User: The target is magnesium-dependent phosphatase 1, and the binder is a 90-residue minibinder.

Target sequence: MCQTNRKPKIIIFDLDYTLWPFWVDTNVTPPFKKKGSNVVDFDGQTIRYYKEVPEVLKHLSEEGYELGVASRTSEIQGAKQLLNLFNWEKYFKYKEIYPGSKLTHFSKIQAASGVDYKNMIFFDDEQRNIADVGRLGVTCIFVQSGVTVALVENALKNF

Starting binder: VPLSRRERKELSALLVPILAGVAEDLVGAAEKIGRIRDPERRQRLHNDHRRFYGGAYPDLVVLVRRTGDPEAARALDALKRALERSFPIQ

Co-folded model of the target and the binder:
Amino acid sequence: MCQTNRKPKIIIFDLDYTLWPFWVDTNVTPPFKKKGSNVVDFDGQTIRYYKEVPEVLKHLSEEGYELGVASRTSEIQGAKQLLNLFNWEKYFKYKEIYPGSKLTHFSKIQAASGVDYKNMIFFDDEQRNIADVGRLGVTCIFVQSGVTVALVENALKNF
Amino acid sequence: VPLSRRERKELSALLVPILAGVAEDLVGAAEKIGRIRDPERRQRLHNDHRRFYGGAYPDLVVLVRRTGDPEAARALDALKRALERSFPIQ
């Protein structure tokens, strides 16, 4: 098999159970705020994320990848607020956050970027999204236990 | 501006799965909210979701009407029924 030095141009992530271990529209109560070094919801619950996510986002940004979000949550403003409070908003050039098939999300990312689907890679914890988005020609990676450095590095190596 | 026959067909092919996906998502959200034990939090989330999906519905009606496609109209009708069943006025 001929090996190439192929790289994706855009790397897209789901949010719920991909970057953080909860459903933002049901498991937590916006608005969110900082409390010391923590982020808390309206009910005082500490909001956590998968521990390697900051390292992944920083590394990919430093490598020059464009990053995006594709989420089906109906809690749009709360999700955006968490991205800001975690200091991740600066990494994401594309933020598509609203219900419905992710075919819409990816159509908008393609239109805004001009990048072909074959040059995109997508991380998501739900097989239905993997199936739908994969049919566009996007390389889709199933996320079992949240995003890690190892998961992303392996996916890029095999792109 | 009127859509061509080709453009209407393309819009409908795009809209039908989108409408089905939105219906699926709102039903799933209602199921998750229904499991919340705190009645004040459950009612707050119910009301928020009803406002969100209800506010989006008119824009979907406009798009479906532009297609002239009965399949898109049936998908929209199914979405409306799912919304009314999942997030009724309380």

What is the site like?

Expert: It consists mostly of target loops, including Trp23, Asp25 to Thr29, Arg72, Ser74 and Pro99 to Ser101, with Ile76, Thr104 and Arg128 contributed by helices. The binder's first two helices lie against it. All structures and binding effects here are inferred by computation, not measured.

User: What does p.Lys32Arg do in the binder?

Expert: It ranks far higher than the start and becomes the parent, the design that mutations are made on and compared with. Lys32, in helix 1, rests against target Trp23 and Thr26. Arginine keeps both contacts, adding a salt bridge to target Asp25 and a hydrogen bond to Thr26, probably because its guanidinium can serve several partners. Binder Ile33 and Leu45 also settle against Thr26.

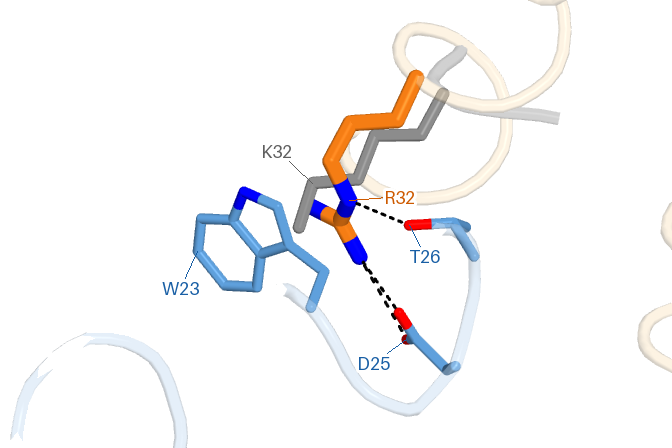
p.Lys32Arg, with the old side chain gray, the new one orange, and target Trp23, Asp25 and Thr26 blue. In every panel, a dashed line is a polar contact in that particular model; the text follows the consensus of the predictions, so the two can differ.

User: And p.Tyr53Leu, in helix 2?

Expert: This candidate ranks far lower. Tyr53 lies against target Ser74 and Pro99, whereas leucine yields no reliable predicted complex. A flat ring may suit the proline better than a branched chain.

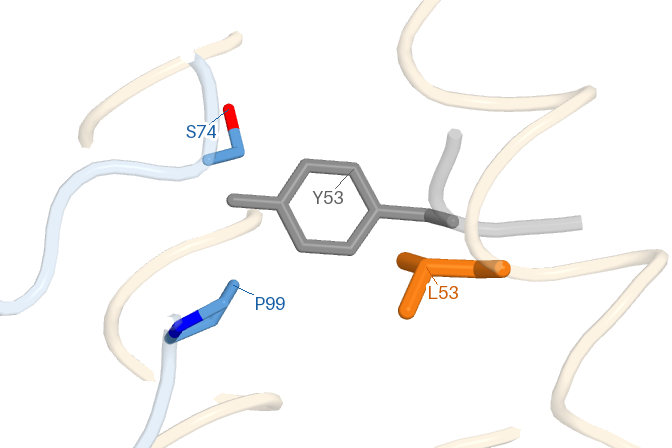
p.Tyr53Leu beside target Ser74 and Pro99.

User: How does p.Pro17Ile fare?

Expert: It ranks about level, so the parent stays. Pro17, in helix 1, grazes target Ser101 and Leu103. Isoleucine makes fuller contact with Leu103, to no evident benefit.

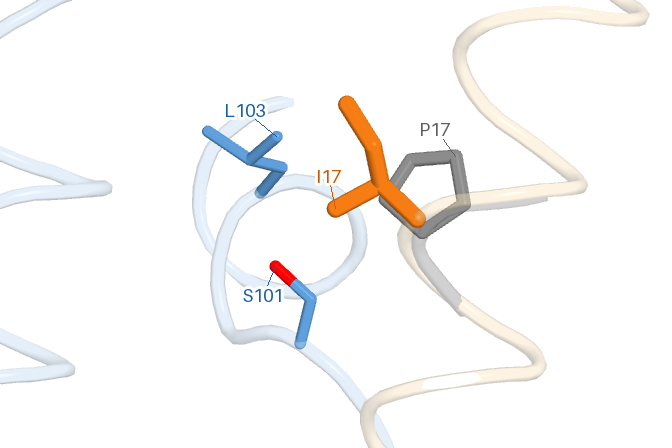
p.Pro17Ile with target Ser101 and Leu103.

User: What about p.Leu14Glu?

Expert: It ranks higher and is carried forward. Neither side chain at this helix 1 position holds a steady target contact. Binder Arg44 gains a hydrogen bond to target Thr29, but the contacts offer no direct explanation.

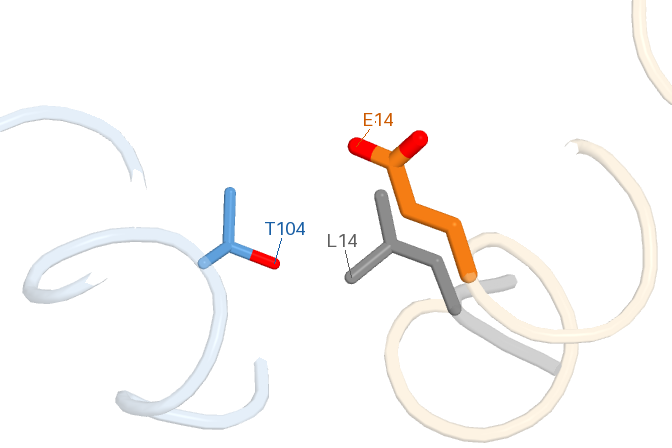
p.Leu14Glu with target Thr104.

User: And p.Val22Trp?

Expert: The candidate ranks much lower. Val22, in helix 1, sits against target Pro99. Tryptophan keeps that contact and even hydrogen-bonds to the proline's backbone, so the contacts do not explain the drop, though its bulk may be hard to accommodate.

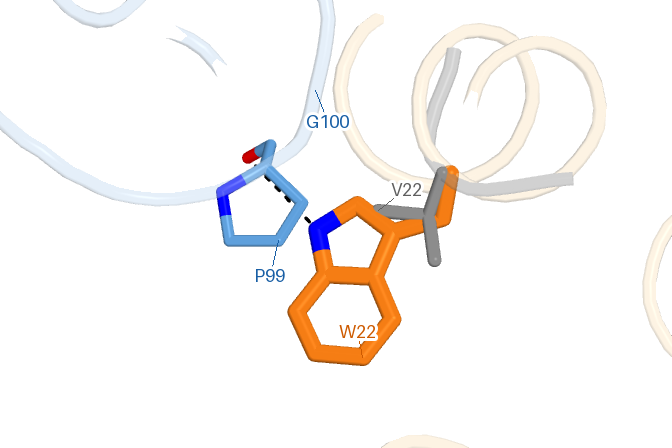
p.Val22Trp beside target Pro99 and Gly100.

User: What comes of p.Ile33Gln?

Expert: It ranks far lower. Ile33, in helix 1, leans on target Thr26, while glutamine finds no lasting partner. Binder Ile18, Gly21 and Arg44 also lose their respective contacts with target Thr104, Arg72 and Thr29, suggesting that this nonpolar contact helps seat the whole binder.

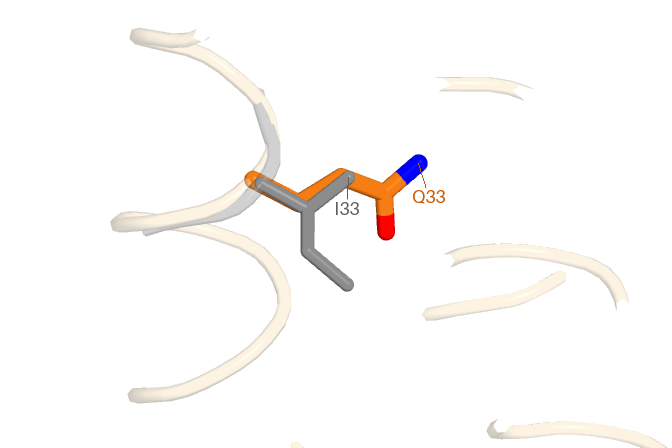
p.Ile33Gln, with the parent overlaid on the new pose and no target residue near enough to draw.

User: How about p.Arg32Ala?

Expert: Alanine ranks far lower, with no dependable placement on the target. A methyl group cannot replace arginine's salt bridge to target Asp25 or its hydrogen bond to Thr26.

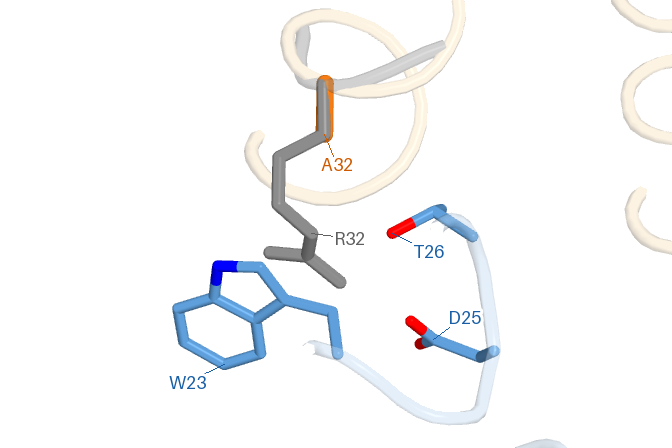
p.Arg32Ala overlaid on the parent's pose, with target Trp23, Asp25 and Thr26.

User: And p.Arg32His?

Expert: This too ranks much lower, and its docking is uncertain. Histidine can form hydrogen bonds, but it is shorter and mostly neutral, so it probably cannot reproduce arginine's pairing with target Asp25.

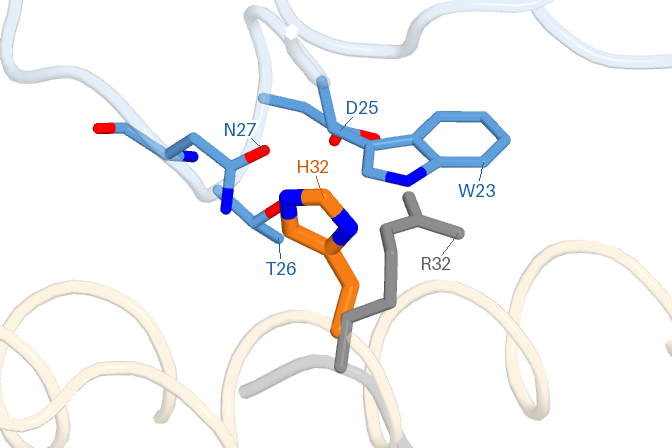
p.Arg32His overlaid on the parent's pose, with target Trp23 and Asp25 to Asn27.

User: What does p.Phe52Asn do?

Expert: It ranks far lower. Phe52, in helix 2, covers target Ser74, Ile76 and Pro99, while asparagine only brushes Ser74. That largely nonpolar patch seems to need a broad hydrophobic partner.

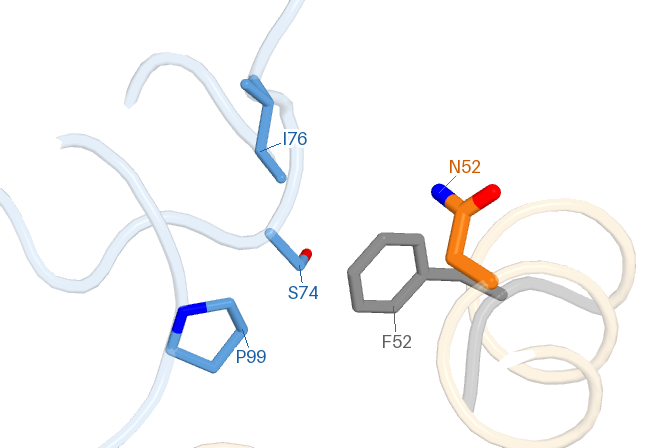
p.Phe52Asn with target Ser74, Ile76 and Pro99.

User: And p.Ile18Gln?

Expert: This candidate ranks higher and becomes the parent. Ile18, in helix 1, touches target Thr104. Glutamine preserves that packing and adds a hydrogen bond, plausibly a better match for a hydroxyl-bearing residue. The bond between binder Arg44 and target Thr29 disappears, so it looks dispensable.

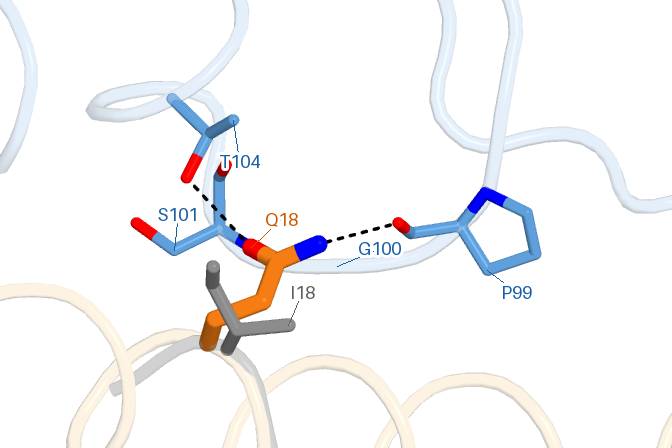
p.Ile18Gln with target Pro99 to Ser101 and Thr104.

User: Where does p.Arg32Gln land?

Expert: It ranks far lower, without a trustworthy predicted complex. Glutamine is polar but uncharged, which again suggests that target Asp25 and Thr26 favor arginine's charge and reach.

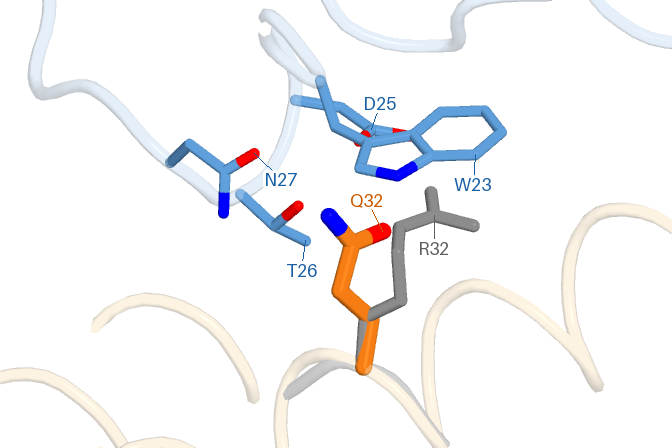
p.Arg32Gln overlaid on the parent's pose, with target Trp23 and Asp25 to Asn27.

User: What about p.Glu24Arg?

Expert: The charge reversal ranks much lower. Glu24, in helix 1, forms salt bridges with target Arg72 and Arg128. Another arginine likely repels them, and the prediction settles on no clear arrangement.

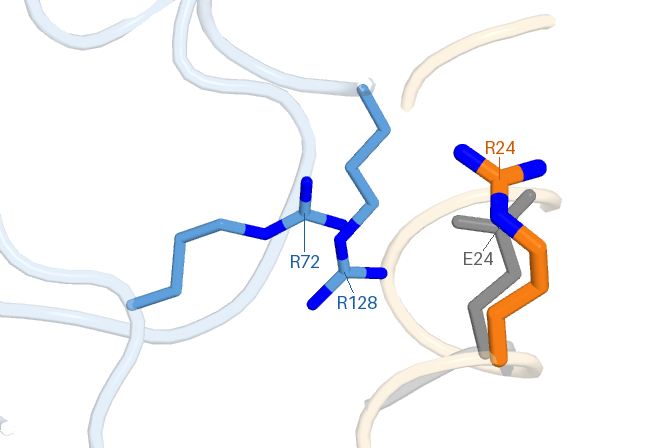
p.Glu24Arg overlaid on the parent's pose, with target Arg72 and Arg128.

User: And p.His49Thr?

Expert: It ranks far lower. His49, in helix 2, rests on target Asp25 and hydrogen-bonds to Ser74. Threonine, perhaps too short to span them, keeps no steady contact, and the binder sits differently.

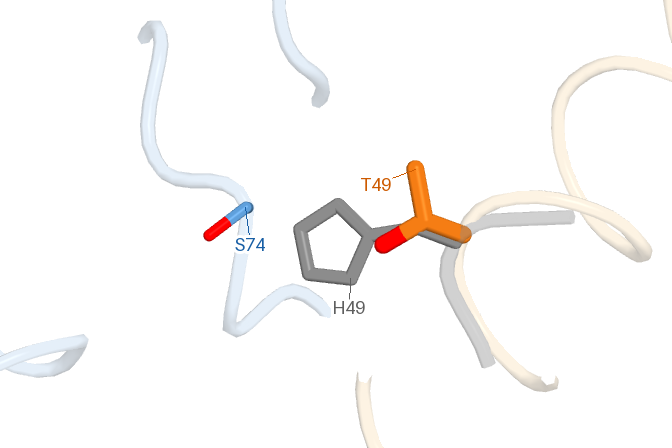
p.His49Thr with target Ser74, the parent overlaid on the new pose.

User: How does p.Ala29Met do?

Expert: Methionine ranks far lower and leaves the binder's placement unresolved. Ala29, in helix 1, just skims target Asp25 and Thr26, so there may be little room for a long side chain.

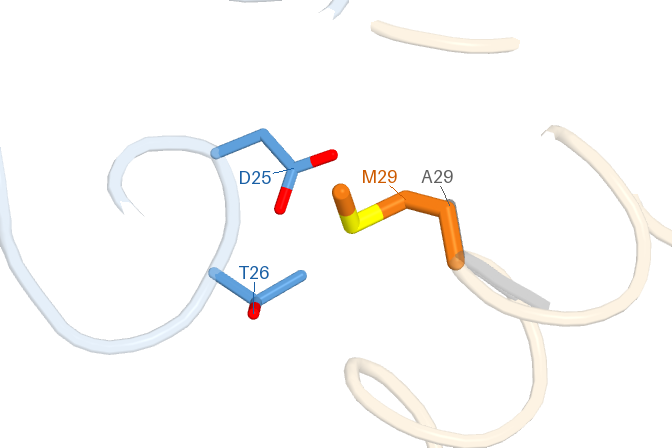
p.Ala29Met overlaid on the parent's pose, with target Asp25 and Thr26.

User: What of p.Arg41Leu?

Expert: This mutation ranks much lower. Arg41, in helix 2, donates a hydrogen bond to the backbone of target Thr26. Leucine's side chain cannot, which may be why no convincing complex emerges.

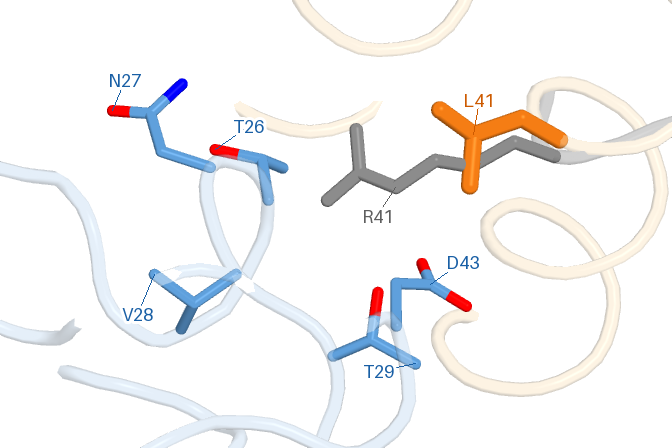
p.Arg41Leu overlaid on the parent's pose, with target Thr26 to Thr29 and Asp43.

User: And p.Glu24Asp?

Expert: The rank is essentially unchanged, and Glu24 stays. The shorter aspartate gives up the salt bridges to target Arg72 and Arg128 and scarcely reaches the latter. Avoiding positive charge here may matter more than the bridges themselves.

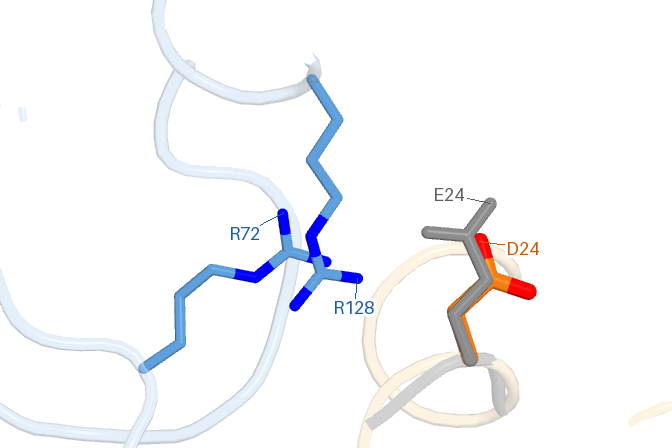
p.Glu24Asp with target Arg72 and Arg128.

User: What does p.His49Tyr do?

Expert: It ranks far lower. Tyrosine trades histidine's hydrogen bond to target Ser74 for bonds to target Glu75 and the Asp25 backbone, and lies against Asp25 and Ser74. However, binder Arg32 loses its hydrogen bond to target Thr26, binder Leu45 loses its packing there, and binder Tyr53 switches from packing to hydrogen bonding at Ser74. The larger ring appears to gain contacts at its neighbors' expense.

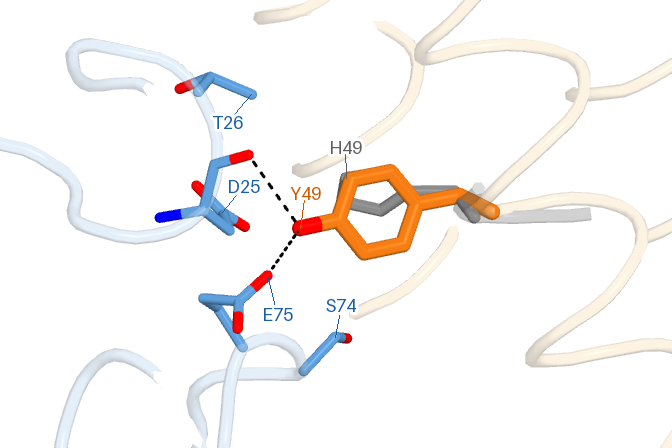
p.His49Tyr with target Asp25, Thr26, Ser74 and Glu75.

User: And p.Ala29Ile?

Expert: Isoleucine ranks lower. It presses on target Asp25 and Thr26, which alanine only skims, but binder Ile33, Leu45 and His49 lose their packing on that loop. As with methionine, crowding is a plausible cause.

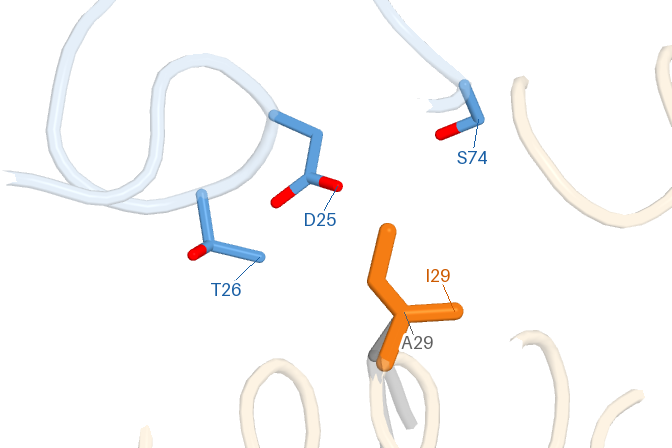
p.Ala29Ile with target Asp25, Thr26 and Ser74.

User: Which design comes out best overall?

Expert: The one carrying p.Leu14Glu/p.Ile18Gln/p.Lys32Arg. It ranks far higher than the start, and its interface is predicted with confidence.

Its sequence: VPLSRRERKELSAELVPQLAGVAEDLVGAAERIGRIRDPERRQRLHNDHRRFYGGAYPDLVVLVRRTGDPEAARALDALKRALERSFPIQ

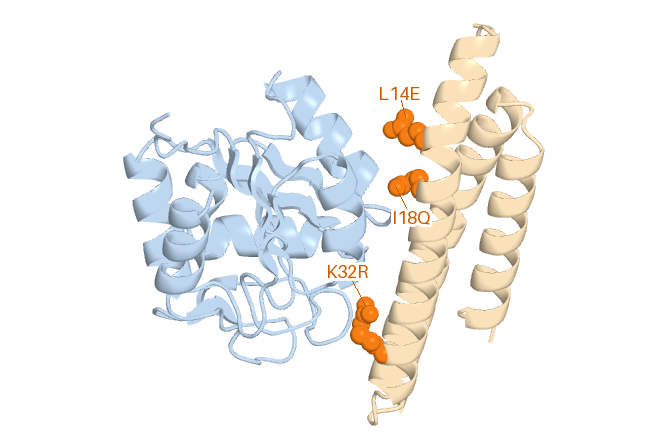
The whole final complex, with the target pale blue, the binder pale orange and side chains that differ from the start as orange spheres.

User: So what does this target want from a binder?

Expert: At the target's Trp23 to Thr26 loop, the predictions favor arginine at binder position 32, combining charge, reach and hydrogen bonding. Around it they favor nonpolar Ile33 and Leu45, a hydrogen-bond donor like Arg41, and His49 spanning target Asp25 and Ser74.

Around target Pro99, they favor the binder's aromatic Phe52 and Tyr53 and compact Val22, with polar Gln18 for target Thr104. Target Arg72 and Arg128 are met by an acidic side chain of either length at binder position 24 and by binder Asp25, while the binder's Gly21 backbone bonds to Arg72; those last two positions are untested. Binder Glu14 is favored for unclear reasons.

The predictions argue against bulk at binder positions 22 and 29, positive charge at 24, threonine or tyrosine at 49, and removing the rings at 52 or 53. They also caution against adding a contact that displaces the neighboring ones.